Engineer: The target is L-amino acid N-acyltransferase YncA from Actinomycetes, and the sequence may cover only one domain of it. The binder is a 92-residue minibinder.
Target sequence: MTSVIARDATEADAELLLAWRNDPATRQASRSTDVIDPDSHLRWLRGVLAAPGRILLVLEEAGKPVGTVRFDDEGGREWEVSITLAPESRGRGLARPVLDAGERTLAARTDAVAVLAAVHEENAASAALFERAGYLEVAPPADGFRRLRKTLH
Starting binder: MRLAERLEDRLDSDELRRVLRALEAAMESPNKREALRRVMRRYPRNPLRLFRRLKEIAEAEGDDEMMEEVIRIEDEVMDVYYGNSAELNGDE

This is the structural model for those sequences.
């Protein structure tokens, strides 16, 4: 099993996370050449870090950041997950260890009973990740998104 | 007054006008996050470029109220944009 360790994101991560989002391969995949503005990114990051119903984790492999997991409190002890891998970490099977480490952190810190994921129906890689991780579809696809849920124990 | 009504003649693209109207409608939705996801899917090309333009207009006019509203909408869109798992393509 790949050893991936979670830590809280801080403002010191701003440039790293922005670089991941502005990566040329990532922008090419979105069919856009626009870069995210640094001030908008920093304002977003500060807001997430200050909000008690939001958890943003940086996942590290041997001390090197490889991805993030964000959890947003949706009420009812359910949290929605968002996951990103560093561009250089893709294709290495790291999405599952990153997701697993995030889920363990959420379970250790909160009274969460379930995790929710909204996956674009054309995103087979994300769907496969969540399905292999034990998420189950809990509603028909709506507006182009599949809605998946995993009960935490 | 809605930003779209105030700015319709100052945006130089029909697409940007449609995106702005759709975003404002989404911000009024009881399922705001889901509504914003729908807008981002329908208009995948450069909705973030809209916010750059809107902030330029608000700054040029010294309109602090407009700037605050643009920023409020942008922050919600950034949450959806960063919540997209598209960056997982090619892994698992």
């Amino acid at each position: 099993m790949t050893s991936v360790i979670a830590r809280d994101a801080t403002e010191a991560d701003a440039e790293l996370l922005l670089a991941w989002r502005n990566d040329p391969a990532t922008r090419q995949a979105s069919r856009s050449t626009d870069v995210i503005d640094p001030d908008s990114h920093l304002r977003w990051l500060r807001g997430v870090l200050a909000a008690p119903g939001r958890i943003l984790l940086v996942l590290e492999e041997a001390g090197k950041p490889v991805g993030t997991v964000r959890f947003d409190d949706e009420g009812g002890r359910e949290w929605e997950v968002s996951i990103t891998l560093a561009p250089e970490s893709r294709g290495r099977g790291l999405a599952r260890p990153v997701l697993d480490a995030g889920e363990r952190t959420l379970a250790a810190r909160t009274d969460a009973v379930a995790v929710l994921a909204a996956v674009h129906e054309e995103n087979a890689a994300s769907a496969a990740l969540f399905e292999r991780a034990g998420y189950l579809e809990v509603a028909p696809p709506a507006d182009g998104f599949r809605r998946l849920r995993k009960t935490l124990h | 007054m809605r930003l779209a009504e105030r700015l319709e003649d100052r945006l130089d693209s029909d697409e940007l006008r449609r995106v702005l109207r759709a975003l404002e409608a989404a911000m009024e939705s009881p399922n705001k996050r889901e509504a914003l996801r729908r807008v981002m899917r329908r208009y995948p090309r450069n909705p973030l470029r809209l916010f750059r333009r809107l902030k330029e207009i608000a700054e040029a006019e010294g309109d602090d109220e407009m700037m605050e509203e643009v920023i409020r909408i942008e922050d919600e869109v950034m949450d959806v944009y960063y919540g997209n798992s598209a960056e997982l393509n090619g892994d698992e």
What does the site look like?

Analyst: It is a mixed surface. The target offers acids at D72, E74, E80 and D143, bases at R21, R43, R54 and R70, and less polar ground around I36, W44, I83 and L85. The starting binder sets helix 3 against the first acids, helices 4 and 5 against S40, R43 and W44, and helix 6 with the C-terminal tail near I83 and L85. Structures and binding effects alike are computed here, not measured, so whether any of these designs really binds is unknown.

Engineer: The starting design is the baseline. First step: Y82->R, on helix 5. What does it do?

Analyst: It comes out behind in the prediction, so the baseline stays. Y82 packs on the target's R21, I36, H41 and W44 and hydrogen-bonds to H41. R82 keeps the H41 bond but loses I36 and puts a positive charge close to R21. That repulsion probably contributes.

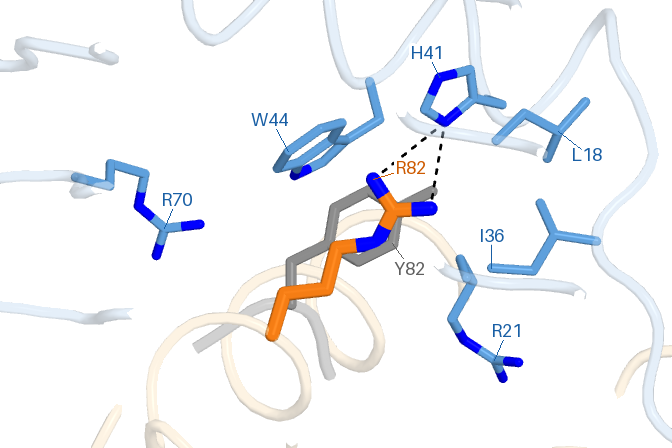
Close-up of Y82->R, with the old side chain gray, the new one orange and target residues, including R21, I36, H41 and W44, blue. In every panel, a dashed line is a polar contact in that particular model; the text counts only contacts that most of the models share.

Engineer: Next is R33->L + Y82->W + S85->Q, spanning helix 3, helix 5 and the loop after it.

Analyst: The trio is predicted to destabilize the complex, and the baseline is unchanged. R33 forms salt bridges with D72 and E74; L33 has only a marginal contact with E80. W82 still packs on R21, H41 and W44, but the hydrogen bond to H41 is gone. Q85 packs on R21, while S85's backbone bonds to N123 and S126 disappear. Losing a positive charge opposite acids is a likely cost, though the three mutations can't be separated.

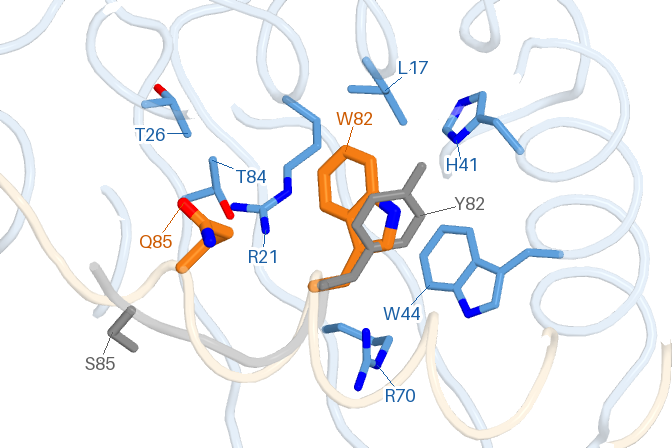
Close-up of Y82->W and S85->Q, with target residues including R21, H41, W44 and T84.

Engineer: What about R33->K alone, which keeps the charge on helix 3?

Analyst: This one comes out ahead in the prediction and becomes the new baseline. R33 pairs with D72 and E74 but also sits close to R70, a like charge. K33 pairs with E74 and E80 instead, and the R70 clash is no longer seen. Keeping the positive charge while easing that repulsion may explain the gain.

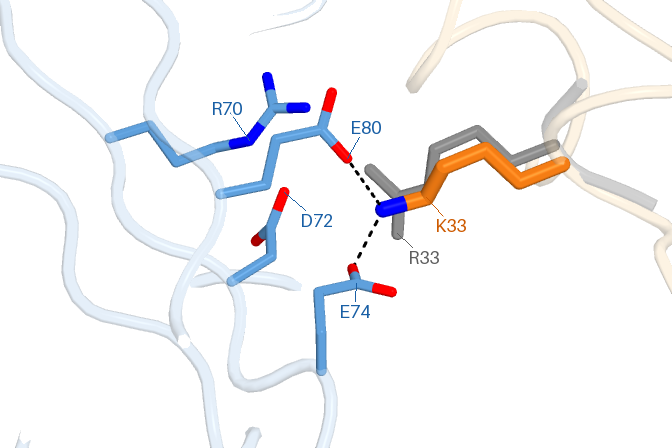
Close-up of R33->K, with target residues R70, D72, E74 and E80.

Engineer: With K33 in place, the step is E87->W, on helix 6.

Analyst: No clear change is predicted, so K33 alone is carried forward. E87 makes a salt bridge with R21, hydrogen-bonds to T84 and packs on T26, T84 and R90. W87 gives these up and packs on I83, S126 and L129. The new nonpolar contacts may roughly offset the lost polar ones.

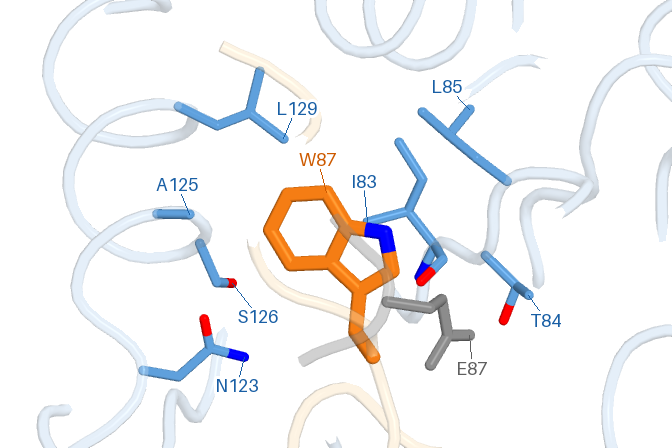
Close-up of E87->W, the old binder laid onto the new pose, with target residues including I83, S126 and L129.

Engineer: And N46->Y, on helix 4?

Analyst: The prediction barely moves, and the baseline stays. Neither N46 nor Y46 holds a steady contact with the target, so a larger aromatic group has little to act on here.

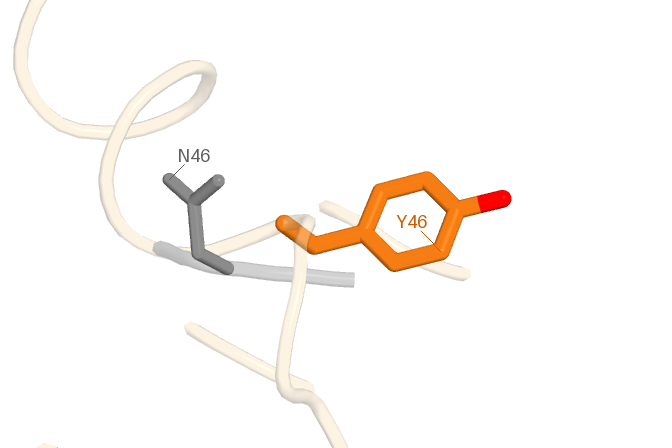
Close-up of N46->Y, the old binder laid onto the new pose, with no target residue close enough to be drawn.

Engineer: Staying on helix 4, R49->H.

Analyst: Again the two designs are about level, and R49 remains. Its contact is a hydrogen bond from its backbone to D34, and H49 has no steady contact. Losing that one bond seems to matter little.

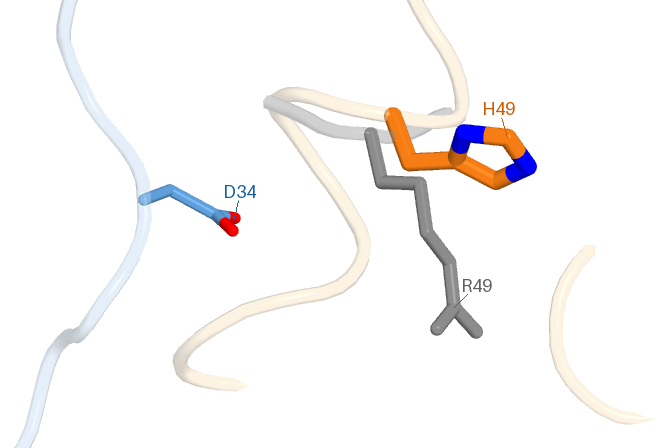
Close-up of R49->H, with target residue D34.

Engineer: Now M78->Y + A86->V, on helices 5 and 6.

Analyst: The pair falls behind in the prediction, so neither mutation is kept. M78 packs on I36 and W44; Y78 keeps both and adds S40. V86 swaps a contact with A29 for one with I83. Elsewhere, E87 loses its salt bridge with R21, which may be part of the cost. The result can't be assigned to either mutation.

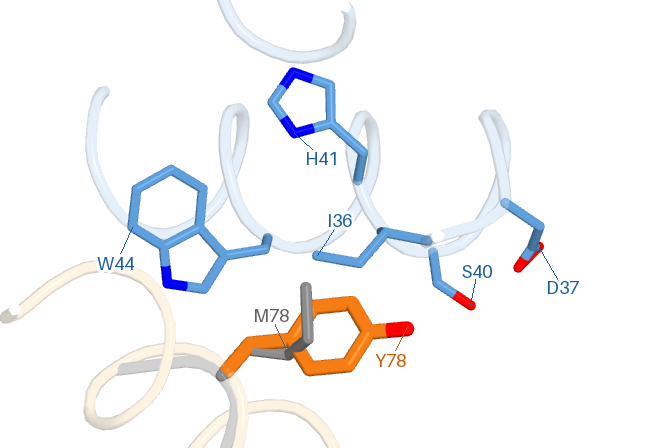
Close-up of M78->Y, with target residues including I36, S40 and W44.

Engineer: The same tyrosine returns in M78->Y + S85->I + D91->Y, the last in the C-terminal tail.

Analyst: This trio is also predicted to destabilize the complex, and the baseline holds. Y78 again packs on I36 and W44, now with S40 and H41. I85 trades a backbone bond to N123 for packing on T26. D91 packs on L85 and G93 and hydrogen-bonds to the backbone of G91 through A95; Y91 has no steady contact at all. Losing that polar network is a plausible cost, but the mutations came together.

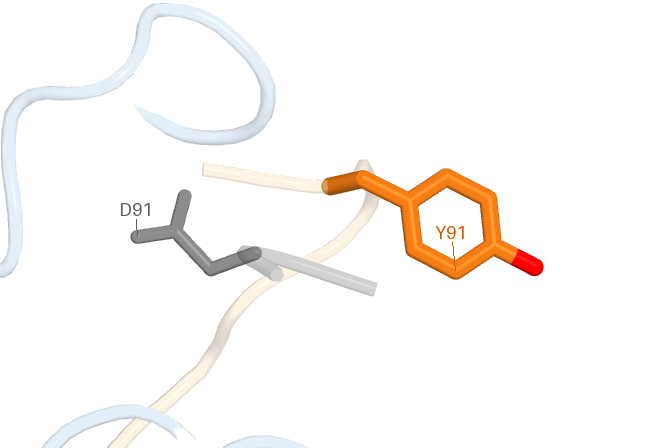
Close-up of D91->Y, the old binder laid onto the new pose, with no target residue close enough to be drawn.

Engineer: Next, R41->Q + E87->R, on helices 3 and 6.

Analyst: Nothing separates the pair from the baseline in the prediction, so R41 and E87 stay. R41 has a salt bridge with E121 and packs on G144. Q41 replaces these with hydrogen bonds to R31 and H120 and packing on D143 and G144. R87 loses E87's contacts with R21, T26 and T84, keeping a marginal one with R90. Gains at 41 may balance losses at 87, but the pair can't show that.

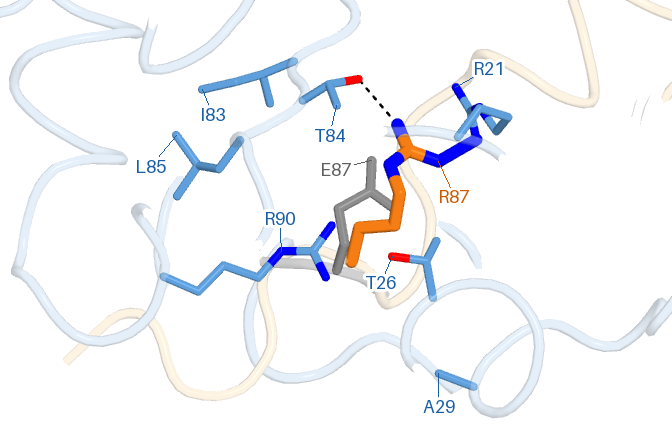
Close-up of E87->R, with target residues including R21, T26, T84 and R90.

Engineer: What of K55->P + D79->Y + E92->A, on helix 4, helix 5 and the tail?

Analyst: This trio comes out far behind in the prediction, and none of it is carried forward. P55 loses K55's hydrogen bond to S40. D79 forms a salt bridge with R54 and a hydrogen bond to W44; Y79 loses both, packing on R54, R70 and D72 instead. A92 still packs on A125. Removing the negative charge beside R54 is a likely part of the loss, though no single mutation can be blamed.

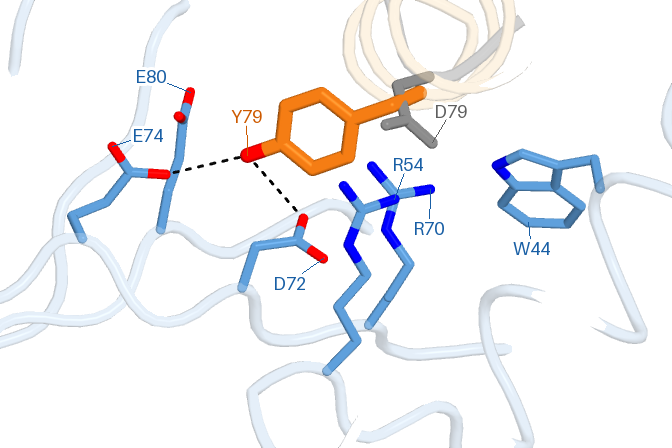
Close-up of D79->Y, with target residues including W44, R54, R70 and D72.

Engineer: The baseline is still the start plus R33->K. Try R41->F + M78->L, on helices 3 and 5.

Analyst: The pair is predicted to stabilize the complex, and both mutations join the baseline. F41 gives up the salt bridge with E121 but packs on H120, E121, D143 and G144. L78 keeps W44, gains S40 and no longer packs on I36. Broader packing by the aromatic ring at 41 may help, but the pair doesn't show how much each mutation contributes.

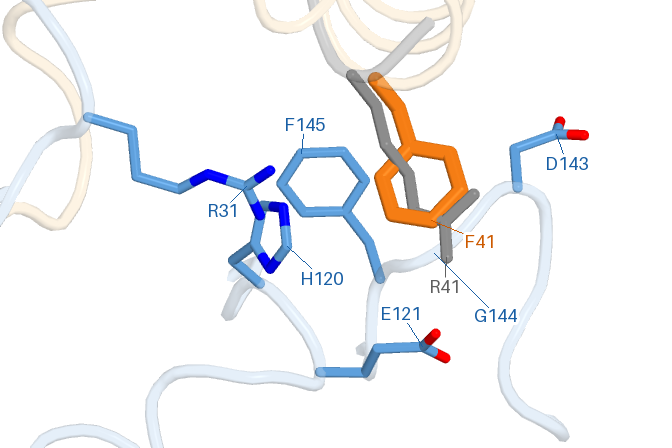
Close-up of R41->F, with target residues including H120, E121, D143 and G144.

Engineer: On that new baseline, G90->Q, on helix 6.

Analyst: It makes no clear difference in the prediction, so G90 stays for now. G90 only grazes A125, and Q90 only grazes R90 and G91 of the target. With so little contact either way, a flat result is unsurprising.

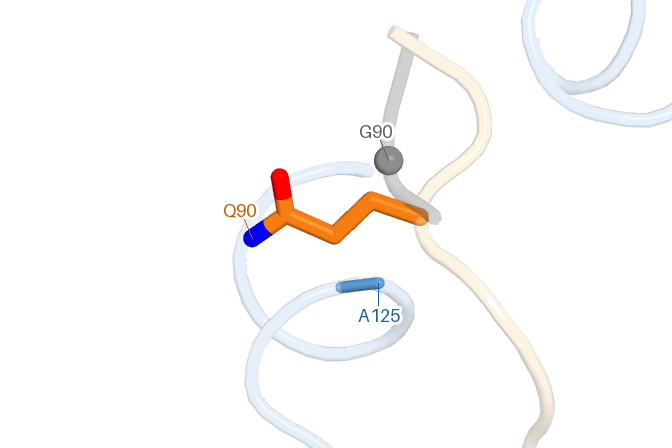
Close-up of G90->Q, with target residue A125.

Engineer: D75->N + S85->G, on helix 5 and the loop after it?

Analyst: Together they move ahead in the prediction, and both are kept. The contacts don't plainly explain why. D75 has a salt bridge with R43; N75 loses it and packs on W44, and neighboring E74 loses its own salt bridge with R43. G85 gains a backbone hydrogen bond to N123, which may help offset those losses.

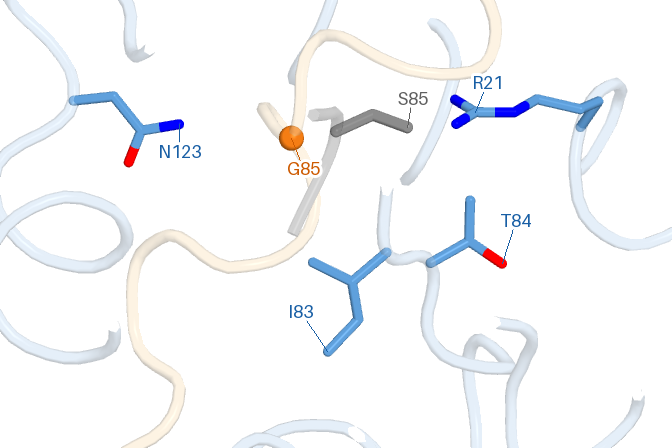
Close-up of S85->G, with target residues including I83, T84 and N123.

Engineer: Then N89->I, on helix 6.

Analyst: The complex is predicted to be about as stable as before, and N89 is retained. N89 lies at the edge of N123 and A125, and I89 barely reaches A125. A nonpolar side chain finds little to pack against here.

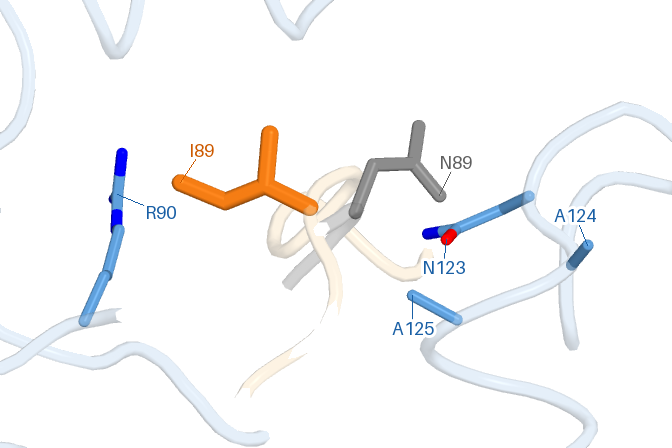
Close-up of N89->I, with target residues including N123 and A125.

Engineer: G90->Q comes back in M40->V + I71->Y + G90->Q, across helices 3, 5 and 6.

Analyst: This time the set comes out ahead in the prediction, and all three mutations enter the baseline. Position 40 has no steady target contact before or after. Y71 packs on R43, as I71 does, and Q90 again makes only marginal contacts. Elsewhere, E74 regains its salt bridge with R43, P44 gains a backbone bond to S32, and L88 packs on I83. The regained charge pair may contribute, but the gain can't be assigned to one mutation.

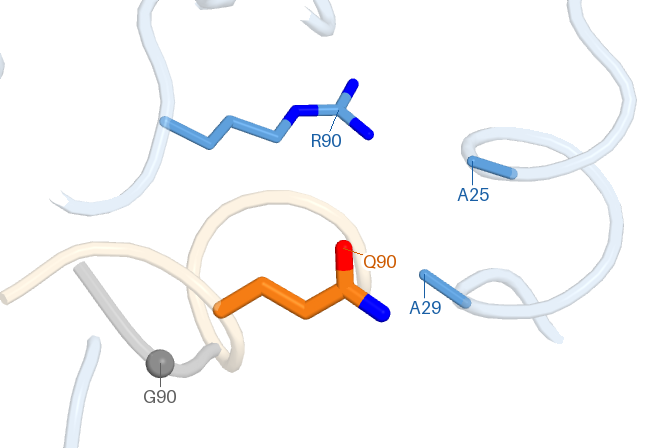
Close-up of G90->Q, with target residues A25, A29 and R90.

Engineer: Position 78 now holds leucine. What does L78->Y do by itself?

Analyst: It is predicted to destabilize the complex, so L78 stays. Both side chains pack on I36, S40 and W44, so the listed contacts don't explain the loss. Tyrosine's extra size and polar hydroxyl may suit this spot less well.

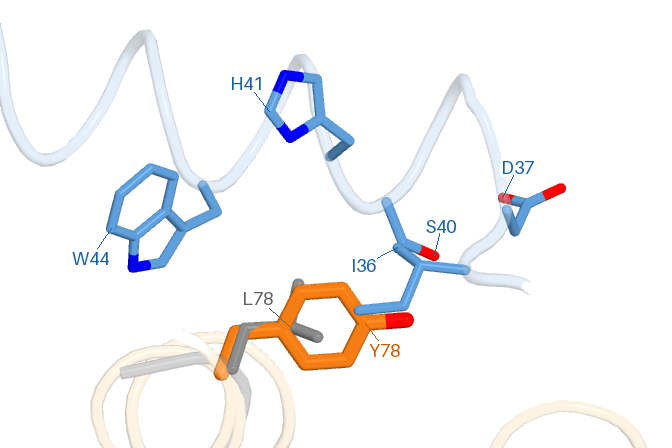
Close-up of L78->Y, with target residues including I36, S40 and W44.

Engineer: A35->L + E92->D, on helix 3 and in the tail?

Analyst: The prediction shows no real shift, and the baseline stands. Position 35 has no steady contact either way. D92 packs on L85 and R90 and hydrogen-bonds to the backbone of G91, where E92 only grazes G91 and G93. Meanwhile N84 loses its bonds to the backbone of V81, I83 and A118, which may cancel the gain.

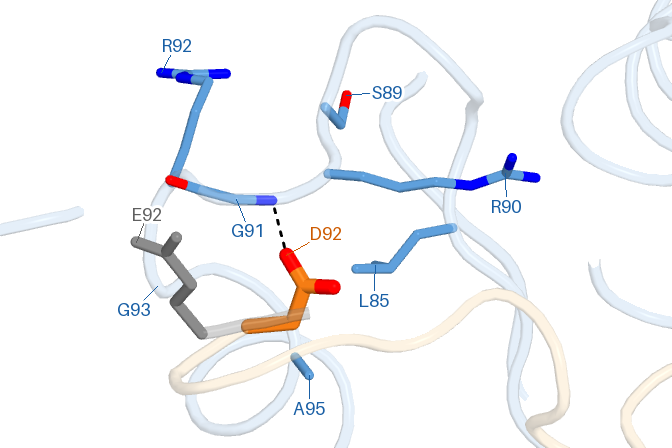
Close-up of E92->D, with target residues including L85, R90, G91 and A95.

Engineer: And R38->V + E87->F, on helices 3 and 6?

Analyst: The pair finishes level with the baseline, so R38 and E87 remain. V38 still packs on D143 but loses R38's salt bridge with it. F87 drops E87's packing on R90 and barely meets N123. The contacts lost suggest a cost, yet the prediction doesn't show a clear one.

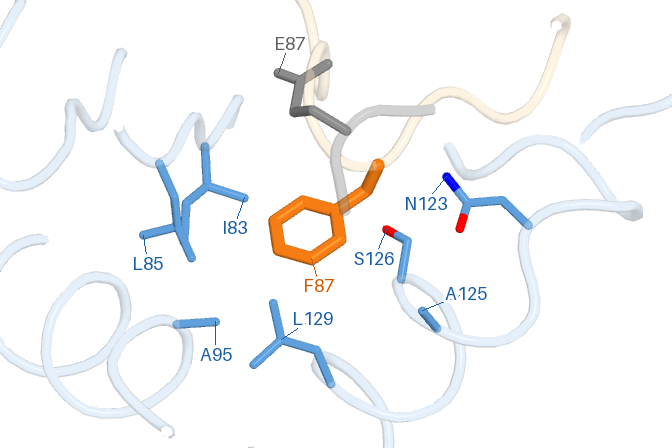
Close-up of E87->F, with target residues including I83, N123, S126 and L129.

Engineer: So which design is the overall best?

Analyst: It is the baseline set when M40->V + I71->Y + G90->Q came in. It also carries R33->K, R41->F, M78->L, D75->N and S85->G, and it comes out far ahead of the start in the prediction.
Final binder: MRLAERLEDRLDSDELRRVLRALEAAMESPNKKEALRRVVFRYPRNPLRLFRRLKEIAEAEGDDEMMEEVYRIENEVLDVYYGNGAELNQDE

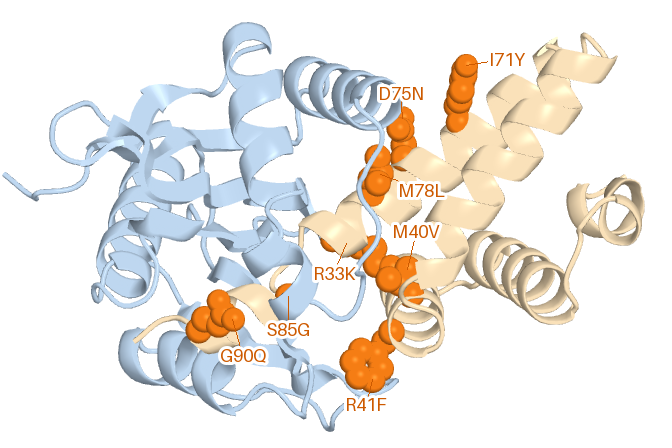
The whole final complex, target pale blue and binder pale orange, with side chains that differ from the start as orange spheres.

Engineer: What does this target want from a binder?

Analyst: The predictions favor matching charge first. Position 33 wants a positive side chain facing E74 and E80, and lysine is favored over arginine. At 79, aspartate reaches R54 and W44; its replacement by tyrosine appears only in the trio that fell far behind, so keeping the acid is a cautious lesson.

In the middle of the site, 82 favors tyrosine, which packs on R21, I36 and W44 and hydrogen-bonds to H41. Arginine there is disfavored, and tryptophan lost only in company. Position 78 favors leucine against I36, S40 and W44, while tyrosine fell behind alone and in both earlier combinations.

Other preferences are less certain because the mutations came together: phenylalanine at 41, asparagine at 75, glycine at 85 and tyrosine at 71. D91 is worth keeping for its bonds to the target's backbone, though its only replacement was also part of a group.

Positions 46, 49 and 89 tolerate the single changes tried, and 87 accepts several kinds of side chain without a clear shift. K55, E74 and L88 also touch the target in the final model, but no step isolates their value. Above all, avoid placing a positive charge beside R21 or removing the one that faces the acids, and don't assume that more contacts mean a better prediction.